# Reshaping a minibinder against a DUF6878 domain

A phenylalanine projects from a helix of the target, a DUF6878 domain-containing protein from Sphingomonadales, with greasy side chains on one side and charged ones on the other. A 92-residue helical minibinder was modelled against this surface. All structures and changes in binding were computed, not measured.

Target sequence: MVRPTPSLEELPMVDMSQALADFERARAESRVRVTTKIDRLKHAVLAPLRELGITSVEIAFDGYGDSGAVERIFSYDAENQESELPEEAVVLLEGDDTARETSLRSALEELTYAALELHHPGWENNDGAGGALEIDVAQGSFMLDCKLRYTAYDDHYDEL

Starting binder: SIKKILESAVDALLKKDIKNLSFYVEKAVSIFEDSGNPSYERVAYRLQNFYNNFIKALEEFKQGKSGSRKKVRKNFQDLLEFLEFLIEQLKN

Computed backbone of the complex, before any changes:
Amino acid sequence: MVRPTPSLEELPMVDMSQALADFERARAESRVRVTTKIDRLKHAVLAPLRELGITSVEIAFDGYGDSGAVERIFSYDAENQESELPEEAVVLLEGDDTARETSLRSALEELTYAALELHHPGWENNDGAGGALEIDVAQGSFMLDCKLRYTAYDDHYDEL
Amino acid sequence: SIKKILESAVDALLKKDIKNLSFYVEKAVSIFEDSGNPSYERVAYRLQNFYNNFIKALEEFKQGKSGSRKKVRKNFQDLLEFLEFLIEQLKN
């Protein structure tokens, strides 16, 4: 038996409506969950940082080969002198009725991972990525500078 | 087959080969649109949207717009995830 005019490849008889709806729902739910987590973490770290006299923070990360981690956290006072990030407990609100205690360092790390998950999911796989989350405490500004590593294209920019 | 077309689109995307990416995405969209099946027509619409968002981000990056590099990476990942979702669904 021969297929008559196969102008199109046969598509599987899969009900794509439910699969697509599930994909979109999961994507939307993940985005909301991560965005909410980021907002809560931002609020949890700003006040303690201000109380400690810290004006800027840089959270350096690197990821490669399915392994990634925050490597260092640098914090600076108003005179741009690097200070040690003190062990400080912060309370992270999980919802209206719940909260948990964590360290300031852990909250900064969680914030960095959540930002990477939101903006650069898969950052640690293949060639990976490196960079930093930069916090301007006075402005309440959080900037993720992520350098995704590609084989050639991102490293071809040779300006003379 | 459609699966091979989608796999070729993924390979082109990972290699940043925009010409081949465009070719394979347009081919996949055409197949889904011409299927006569509303669910595949909806897939075609979403695939086109993910692709267009990625191309628009690339255009902004070429123009040097602030924040455009991060936007390219986000839309790259979104397109990749959708292509891989489709390949998984069409595994037969």
């Amino acid at each position: 038996m021969v297929r008559p005019t196969p102008s199109l490849e046969e598509l599987p008889m899969v009900d794509m409506s439910q699969a697509l709806a599930d994909f979109e729902r999961a994507r939307a739910e993940s985005r909301v969950r991560v965005t909410t987590k980021i907002d809560r973490l931002k609020h949890a770290v700003l006040a303690p940082l201000r109380e400690l006299g810290i004006t800027s923070v840089e959270i350096a990360f690197d990821g490669y080969g399915d392994s990634g981690a925050v490597e260092r956290i640098f914090s600076y006072d108003a005179e741009n002198q690097e200070s040690e990030l003190p062990e400080e407990a912060v309370v992270l609100l999980e919802g209206d009725d719940t909260a948990r205690e964590t360290s300031l360092r852990s909250a900064l790390e969680e914030l960095t991972y959540a930002a990477l998950e939101l903006h650069h999911p898969g950052w640690e796989n293949n060639d990976g990525a490196g960079g930093a989350l930069e916090i301007d405490v006075a402005q309440g500004s959080f900037m993720l500078d992520c350098k995704l590593r590609y084989t050639a294209y991102d490293d071809h920019y040779d300006e003379l | 087959s459609i699966k091979k077309i989608l796999e070729s689109a993924v390979d082109a995307l990972l290699k940043k080969d925009i010409k081949n990416l465009s070719f394979y995405v347009e081919k996949a969209v055409s197949i889904f649109e011409d299927s006569g099946n509303p669910s595949y027509e909806r897939v075609a619409y979403r695939l086109q949207n993910f692709y267009n968002n990625f191309i628009k981000a690339l255009e902004e990056f070429k123009q040097g717009k602030s924040g455009s590099r991060k936007k390219v990476r986000k839309n790259f990942q979104d397109l990749l995830e959708f292509l891989e979702f489709l390949i998984e669904q069409l595994k037969n």

The binder's third and fourth helices lay against target Met16, Leu20, Phe23 and Arg27, with further contacts at target Leu11 and Pro121. Each variant was compared with the template, the best design up to that point.

## K16R/F85T/L86R

The K16R/F85T/L86R variant was predicted to bind worse and had no reliable pose. In helix 4, binder Phe85 had covered target Ala19, Leu20 and Phe23, a patch too broad for threonine. That loss was a plausible cause, although arginines also replaced binder Lys16 and Leu86, which had grazed target Tyr150 and Met16, respectively.

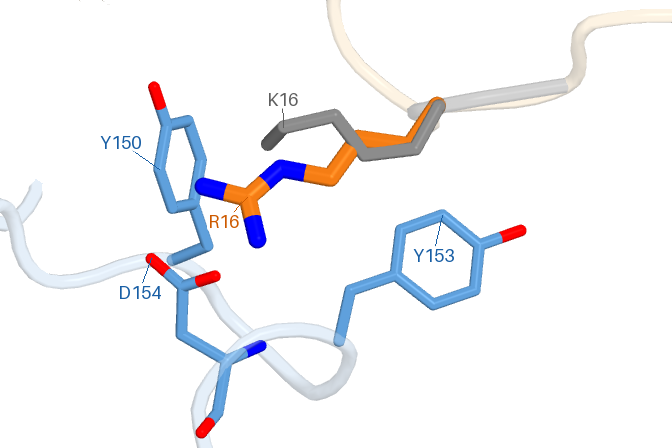
K16R, overlaid on the template's pose near target Tyr150, Tyr153 and Asp154, with the old side chain gray, the new orange and target residues blue. Only one of the repeated predictions is pictured each time, with dashes for its possible hydrogen bonds; a bond that most other predictions lack is treated as absent in the text.

## R42T/D78Y

Predicted binding under R42T/D78Y was preserved. Binder Arg42 had rested on target Leu20, and binder Asp78 had formed a salt bridge with target Arg27. The variant could not be placed with confidence, so this was weak evidence that either was dispensable. The template stayed.

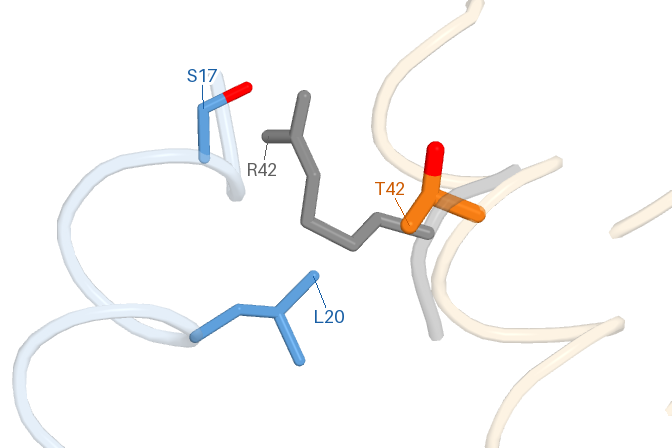
R42T beside target Ser17 and Leu20.

## F76W/Q77V

The F76W/Q77V form was expected to grip the target about as tightly. In helix 4, binder Val77 still touched target Pro121 but lacked glutamine's hydrogen bond to its backbone. Trp76 brought a previously idle position just within reach of target Pro121 and Asn126. The pose shifted without net benefit.

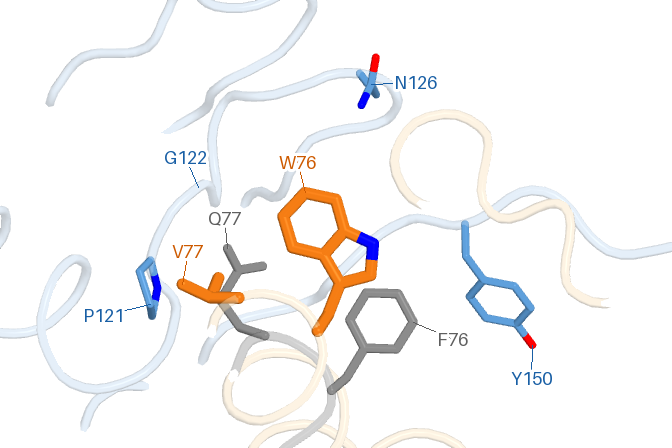
F76W/Q77V with target Pro121, Gly122, Asn126 and Tyr150.

## F61H/Q77H

F61H/Q77H was a predicted improvement and became the template. Binder His77 kept both the packing and the backbone hydrogen bond at target Pro121, while His61 gave up phenylalanine's contact with target Tyr157. The pose shifted, bringing binder Arg69, Lys70 and Arg73 to target Tyr150, His120 and the Gly122 backbone, respectively. This closer seating of helix 4 may explain the gain.

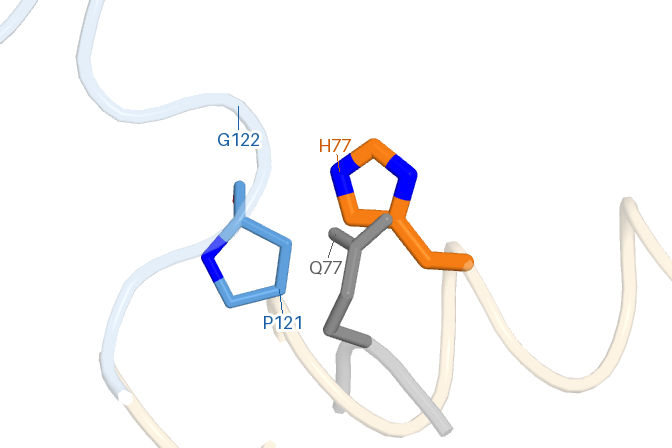
Q77H beside target Pro121 and Gly122.

## S39I/F85L

There was reason to expect that S39I/F85L made binding much weaker, and no dependable pose emerged. Binder Ser39, in helix 3, had hydrogen-bonded to the target's Met16 backbone, which an isoleucine side chain cannot do. Leucine also offered less surface than binder Phe85 to the patch from target Met16 to Phe23. Either change could have been responsible.

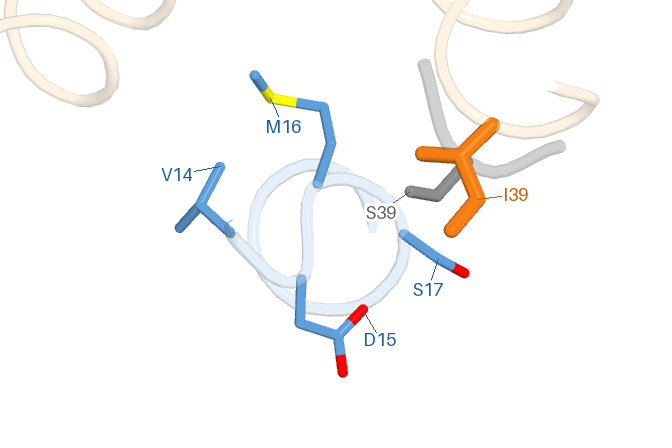
S39I with target Val14, Asp15, Met16 and Ser17.

## R69F/L90R

R69F/L90R was flagged as probably neutral for predicted affinity. Binder Phe69 spread from target Tyr150 onto Leu148 and Arg149, and binder Arg90 kept the contact with target Pro12 while bonding to the Glu10 backbone. Packing was lost elsewhere, at target Leu11, Phe23 and His119, perhaps cancelling these gains.

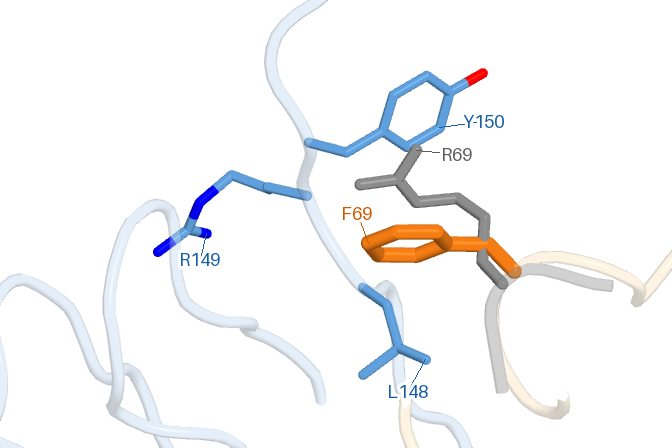
R69F with target Leu148, Arg149 and Tyr150.

## S30D/Y40R

For the S30D/Y40R variant, the modelled interface was weaker and its pose uncertain. Binder Ser30 had made no lasting contact, whereas Tyr40 had packed against target Leu11 and Met16 and hydrogen-bonded to the Pro12 backbone. Putting a charge among those nonpolar residues was the likelier problem.

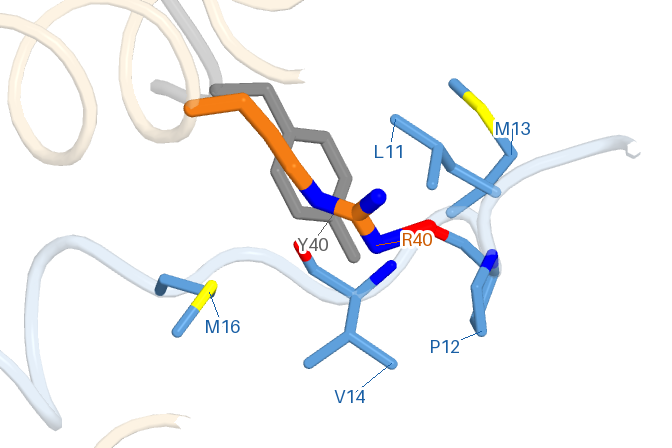
Y40R with target Leu11, Pro12, Met13, Val14 and Met16.

## S1Y/F50L/R69Y

Predicted binding under S1Y/F50L/R69Y was severely impaired, with no credible pose. Binder Ser1 had only brushed target Glu10, and position 69, beside target Tyr150, had already tolerated an aromatic ring. Suspicion therefore fell on the loss of binder Phe50, whose ring had lain against target Phe23 and Arg27.

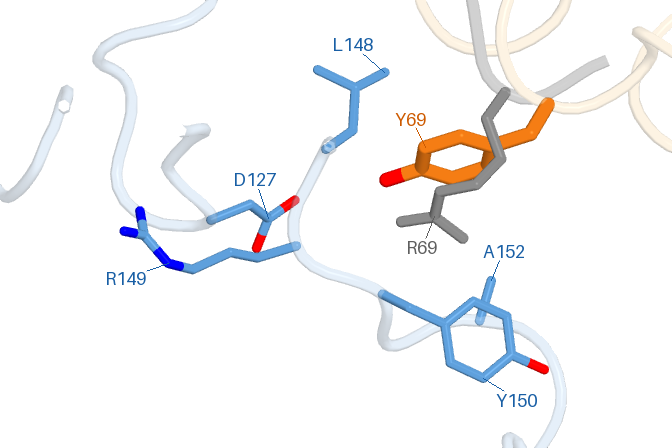
R69Y with target Asp127, Leu148, Arg149, Tyr150 and Ala152.

## R42L/F82H

The R42L/F82H form was predicted to grip far less tightly, and its pose was unresolved. Binder Arg42 had hydrogen-bonded to target Ser17 and touched Leu20, but its earlier replacement had carried no evident cost. The stronger suspect was F82H, which put a polar ring where phenylalanine had met target Leu20 and Phe23.

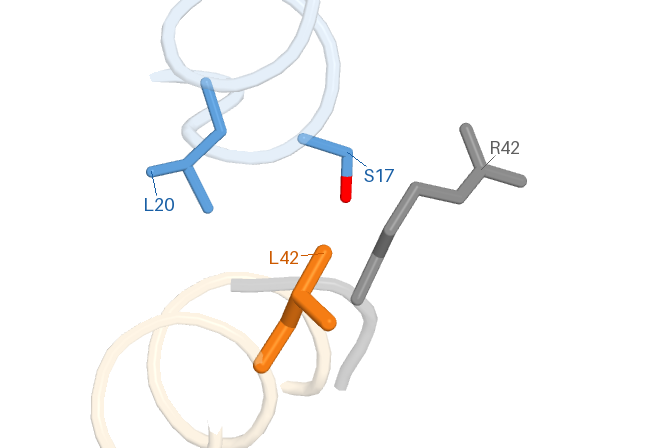
R42L beside target Ser17 and Leu20.

## K70A/E81P

K70A/E81P was likely a wash for predicted binding. Binder Ala70 surrendered most of lysine's packing on target His119 and His120, and Pro81 scarcely reached target Phe23, where glutamate had rested. Binder Arg69 gained a bond to the target's Arg149 backbone. The contacts did not explain why proline, usually disruptive in a helix, was tolerated.

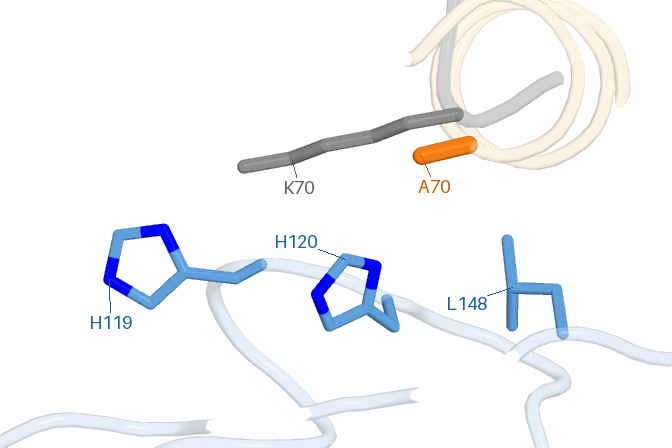
K70A with target His119, His120 and Leu148.

## D34Q/H77F

There was reason to expect that D34Q/H77F left binding neither stronger nor weaker. Binder Phe77 exchanged the hydrogen bond to target Pro121 for broader packing across Pro121 and Gly122, apparently an even trade. Gln34, in helix 2, merely skimmed target Pro6. Neither change was retained here.

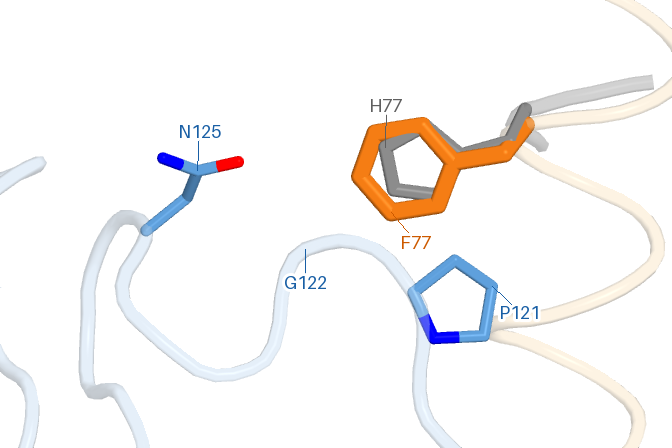
H77F with target Pro121, Gly122 and Asn125.

## D34Y/L86D

D34Y/L86D was flagged for a large predicted affinity loss and yielded no trustworthy pose. Binder Asp34 had no stable contact, and Leu86 only grazed target Met16, so lost contacts explained little. Aspartate at 86 may have disturbed the binder's own hydrophobic packing.

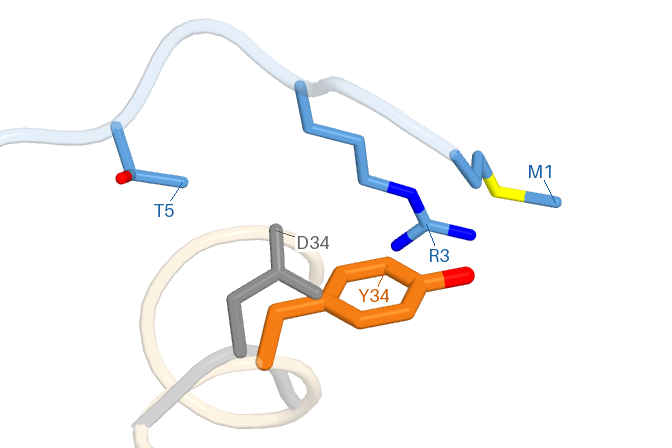
D34Y, overlaid on the template's pose near target Met1, Arg3 and Thr5.

## S1G/K16Q/R69L

For the S1G/K16Q/R69L variant, predicted binding was far better, and it became the template. Binder Leu69 packed on target Leu148 as well as Tyr150, a nonpolar pair suited to it. Binder His61 also reached Tyr150, and Arg73 moved its hydrogen bonding from the target's Gly122 backbone to those of Gly128 and Arg149. Binder Gly1 made no steady contact and Gln16 just brushed target Asn126, so Leu69 seemed the main contributor, although it was not tested alone.

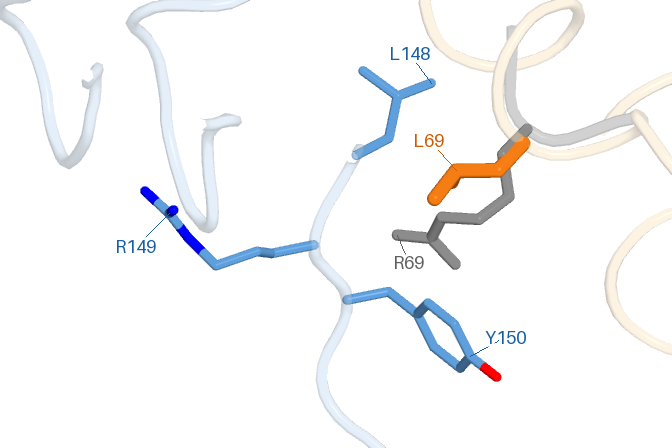
R69L with target Leu148, Arg149 and Tyr150.

## N37T/Y40N/V43T

Predicted binding under N37T/Y40N/V43T was badly impaired, and the pose became uncertain. Binder Asn37, in a loop, had been out of contact. Tyr40 and Val43, however, had both packed against target Met16, with Tyr40 also engaging target Leu11 and Pro12. Their polar replacements probably served this greasy stretch poorly.

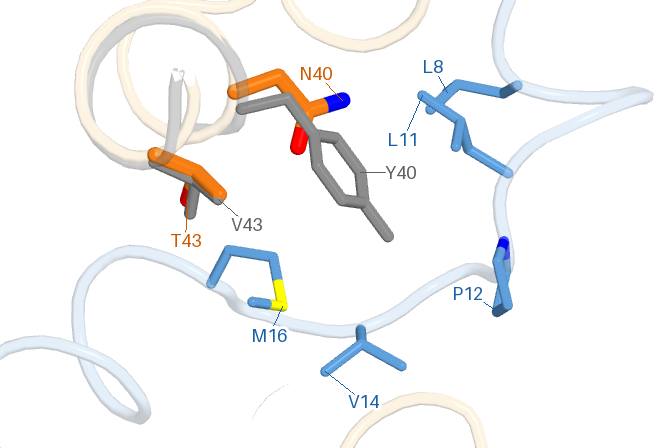
Y40N/V43T, overlaid on the template's pose with target Leu8, Leu11, Pro12, Val14 and Met16.

## S35Y/S39I/H61T

The S35Y/S39I/H61T form was expected to grip much less tightly. Binder Tyr35 settled on target Leu11, but binder Ile31 and Phe32 lost that contact, and Tyr40 lost its bond to target Pro12. Binder Ile39 still touched target Met16 and Ser17, while Thr61 let go of target Tyr150. The added bulk may have displaced the target's N-terminal loop, outweighing new contacts near target Asn125 and Asn126.

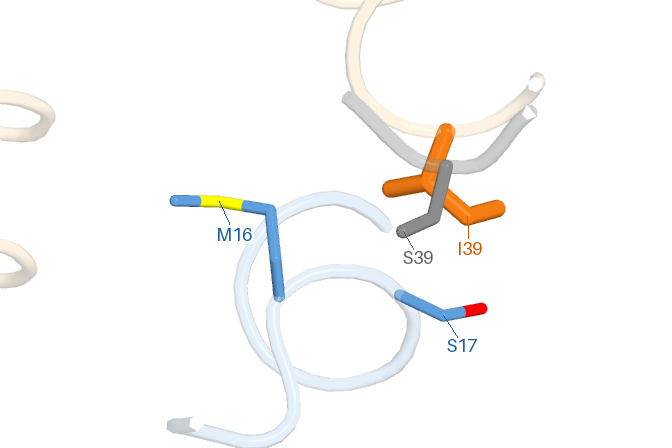
S39I beside target Met16 and Ser17.

## K74R/H77F

K74R/H77F was a predicted improvement and became the template. Binder Lys74 had barely reached target Pro121, whereas arginine hydrogen-bonded to the backbones of target Leu118 and His119, despite the like charge of target Arg31 nearby. Binder Phe77 again covered target Pro121 and Gly122. Since H77F had appeared in a neutral variant of an earlier template, the arginine probably mattered more.

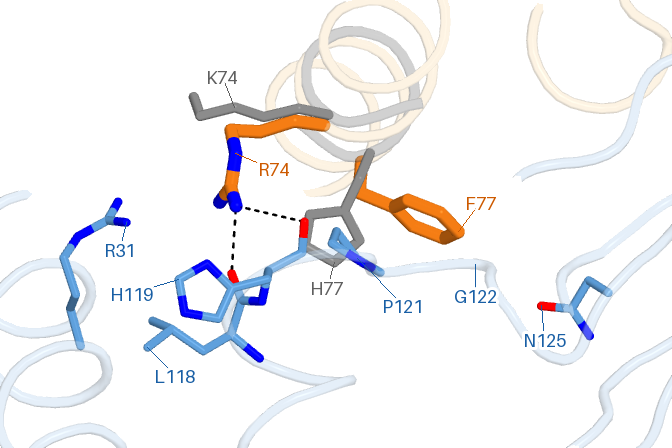
K74R/H77F with target Arg31, Leu118, His119, Pro121, Gly122 and Asn125.

## K4Q/F50Y/E81Q

There was reason to expect that K4Q/F50Y/E81Q made binding weaker. Binder Tyr50 hydrogen-bonded to target Glu24 but abandoned the packing on Phe23 and Arg27. Binder Gln81 also left target Phe23 and reduced a salt bridge with Arg27 to a hydrogen bond. Position 4 stayed out of contact. The new polar bonds apparently did not repay these losses.

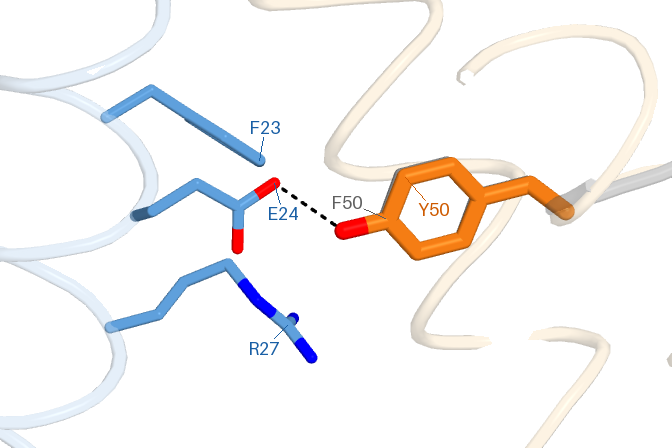
F50Y with target Phe23, Glu24 and Arg27.

## P38E/S39G/R42K

P38E/S39G/R42K was flagged as making little predicted difference and was not kept. At the start of helix 3, binder Gly39 and Lys42 lost the hydrogen bonds to target Met16 and Ser17, and Glu38 only brushed Ser17. Those bonds thus seemed dispensable, suggesting that any harm from isoleucine at 39 had come from its size.

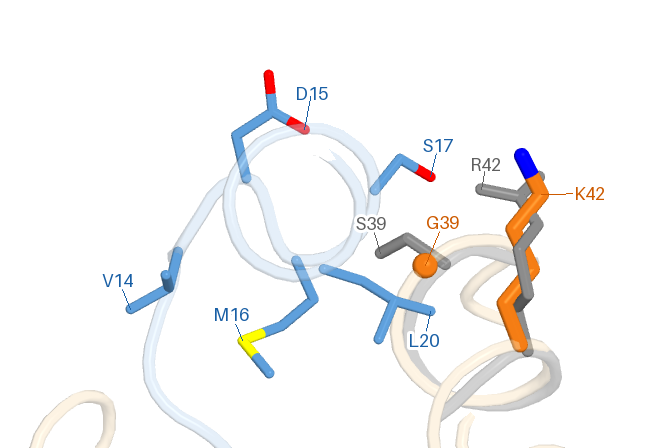
S39G/R42K with target Val14, Asp15, Met16, Ser17 and Leu20.

## The final design

The best design was the K74R/H77F variant, which carried S1G/K16Q/F61H/R69L/K74R/Q77F relative to the start. It had a confidently modelled interface and was predicted to bind far better than the starting binder.

Final binder: GIKKILESAVDALLKQDIKNLSFYVEKAVSIFEDSGNPSYERVAYRLQNFYNNFIKALEEHKQGKSGSLKKVRRNFFDLLEFLEFLIEQLKN

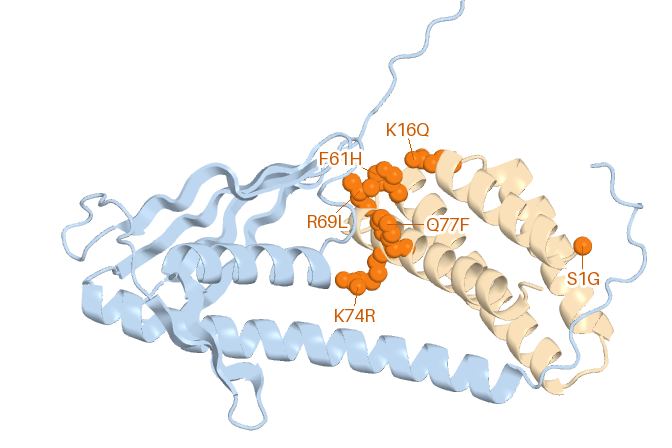
The final complex, with the target pale blue, the binder pale orange and side chains that differ from the start as orange spheres.

## What this target wants

The predictions favored a hydrophobic center, with binder Phe50, Phe82 and Phe85 around target Phe23, and binder Tyr40 and Val43 against target Met16. Every variant that altered one of these fared worse, though always alongside other changes. Binder Asp78 and Glu81 complemented target Arg27, but neither was shown to be essential.

The predicted gains came as helix 4 engaged the target's loops. The favored arrangement had leucine at binder position 69 against target Leu148 and Tyr150, His61 alongside, arginines at 73 and 74 bonding to the target's backbone, and a ring at 77 over target Pro121. Binder positions 42 and 70 appeared more forgiving.

The predictions argued against smaller or more polar replacements for the central aromatic residues, charge at binder position 86, and anything bulkier than serine at position 39.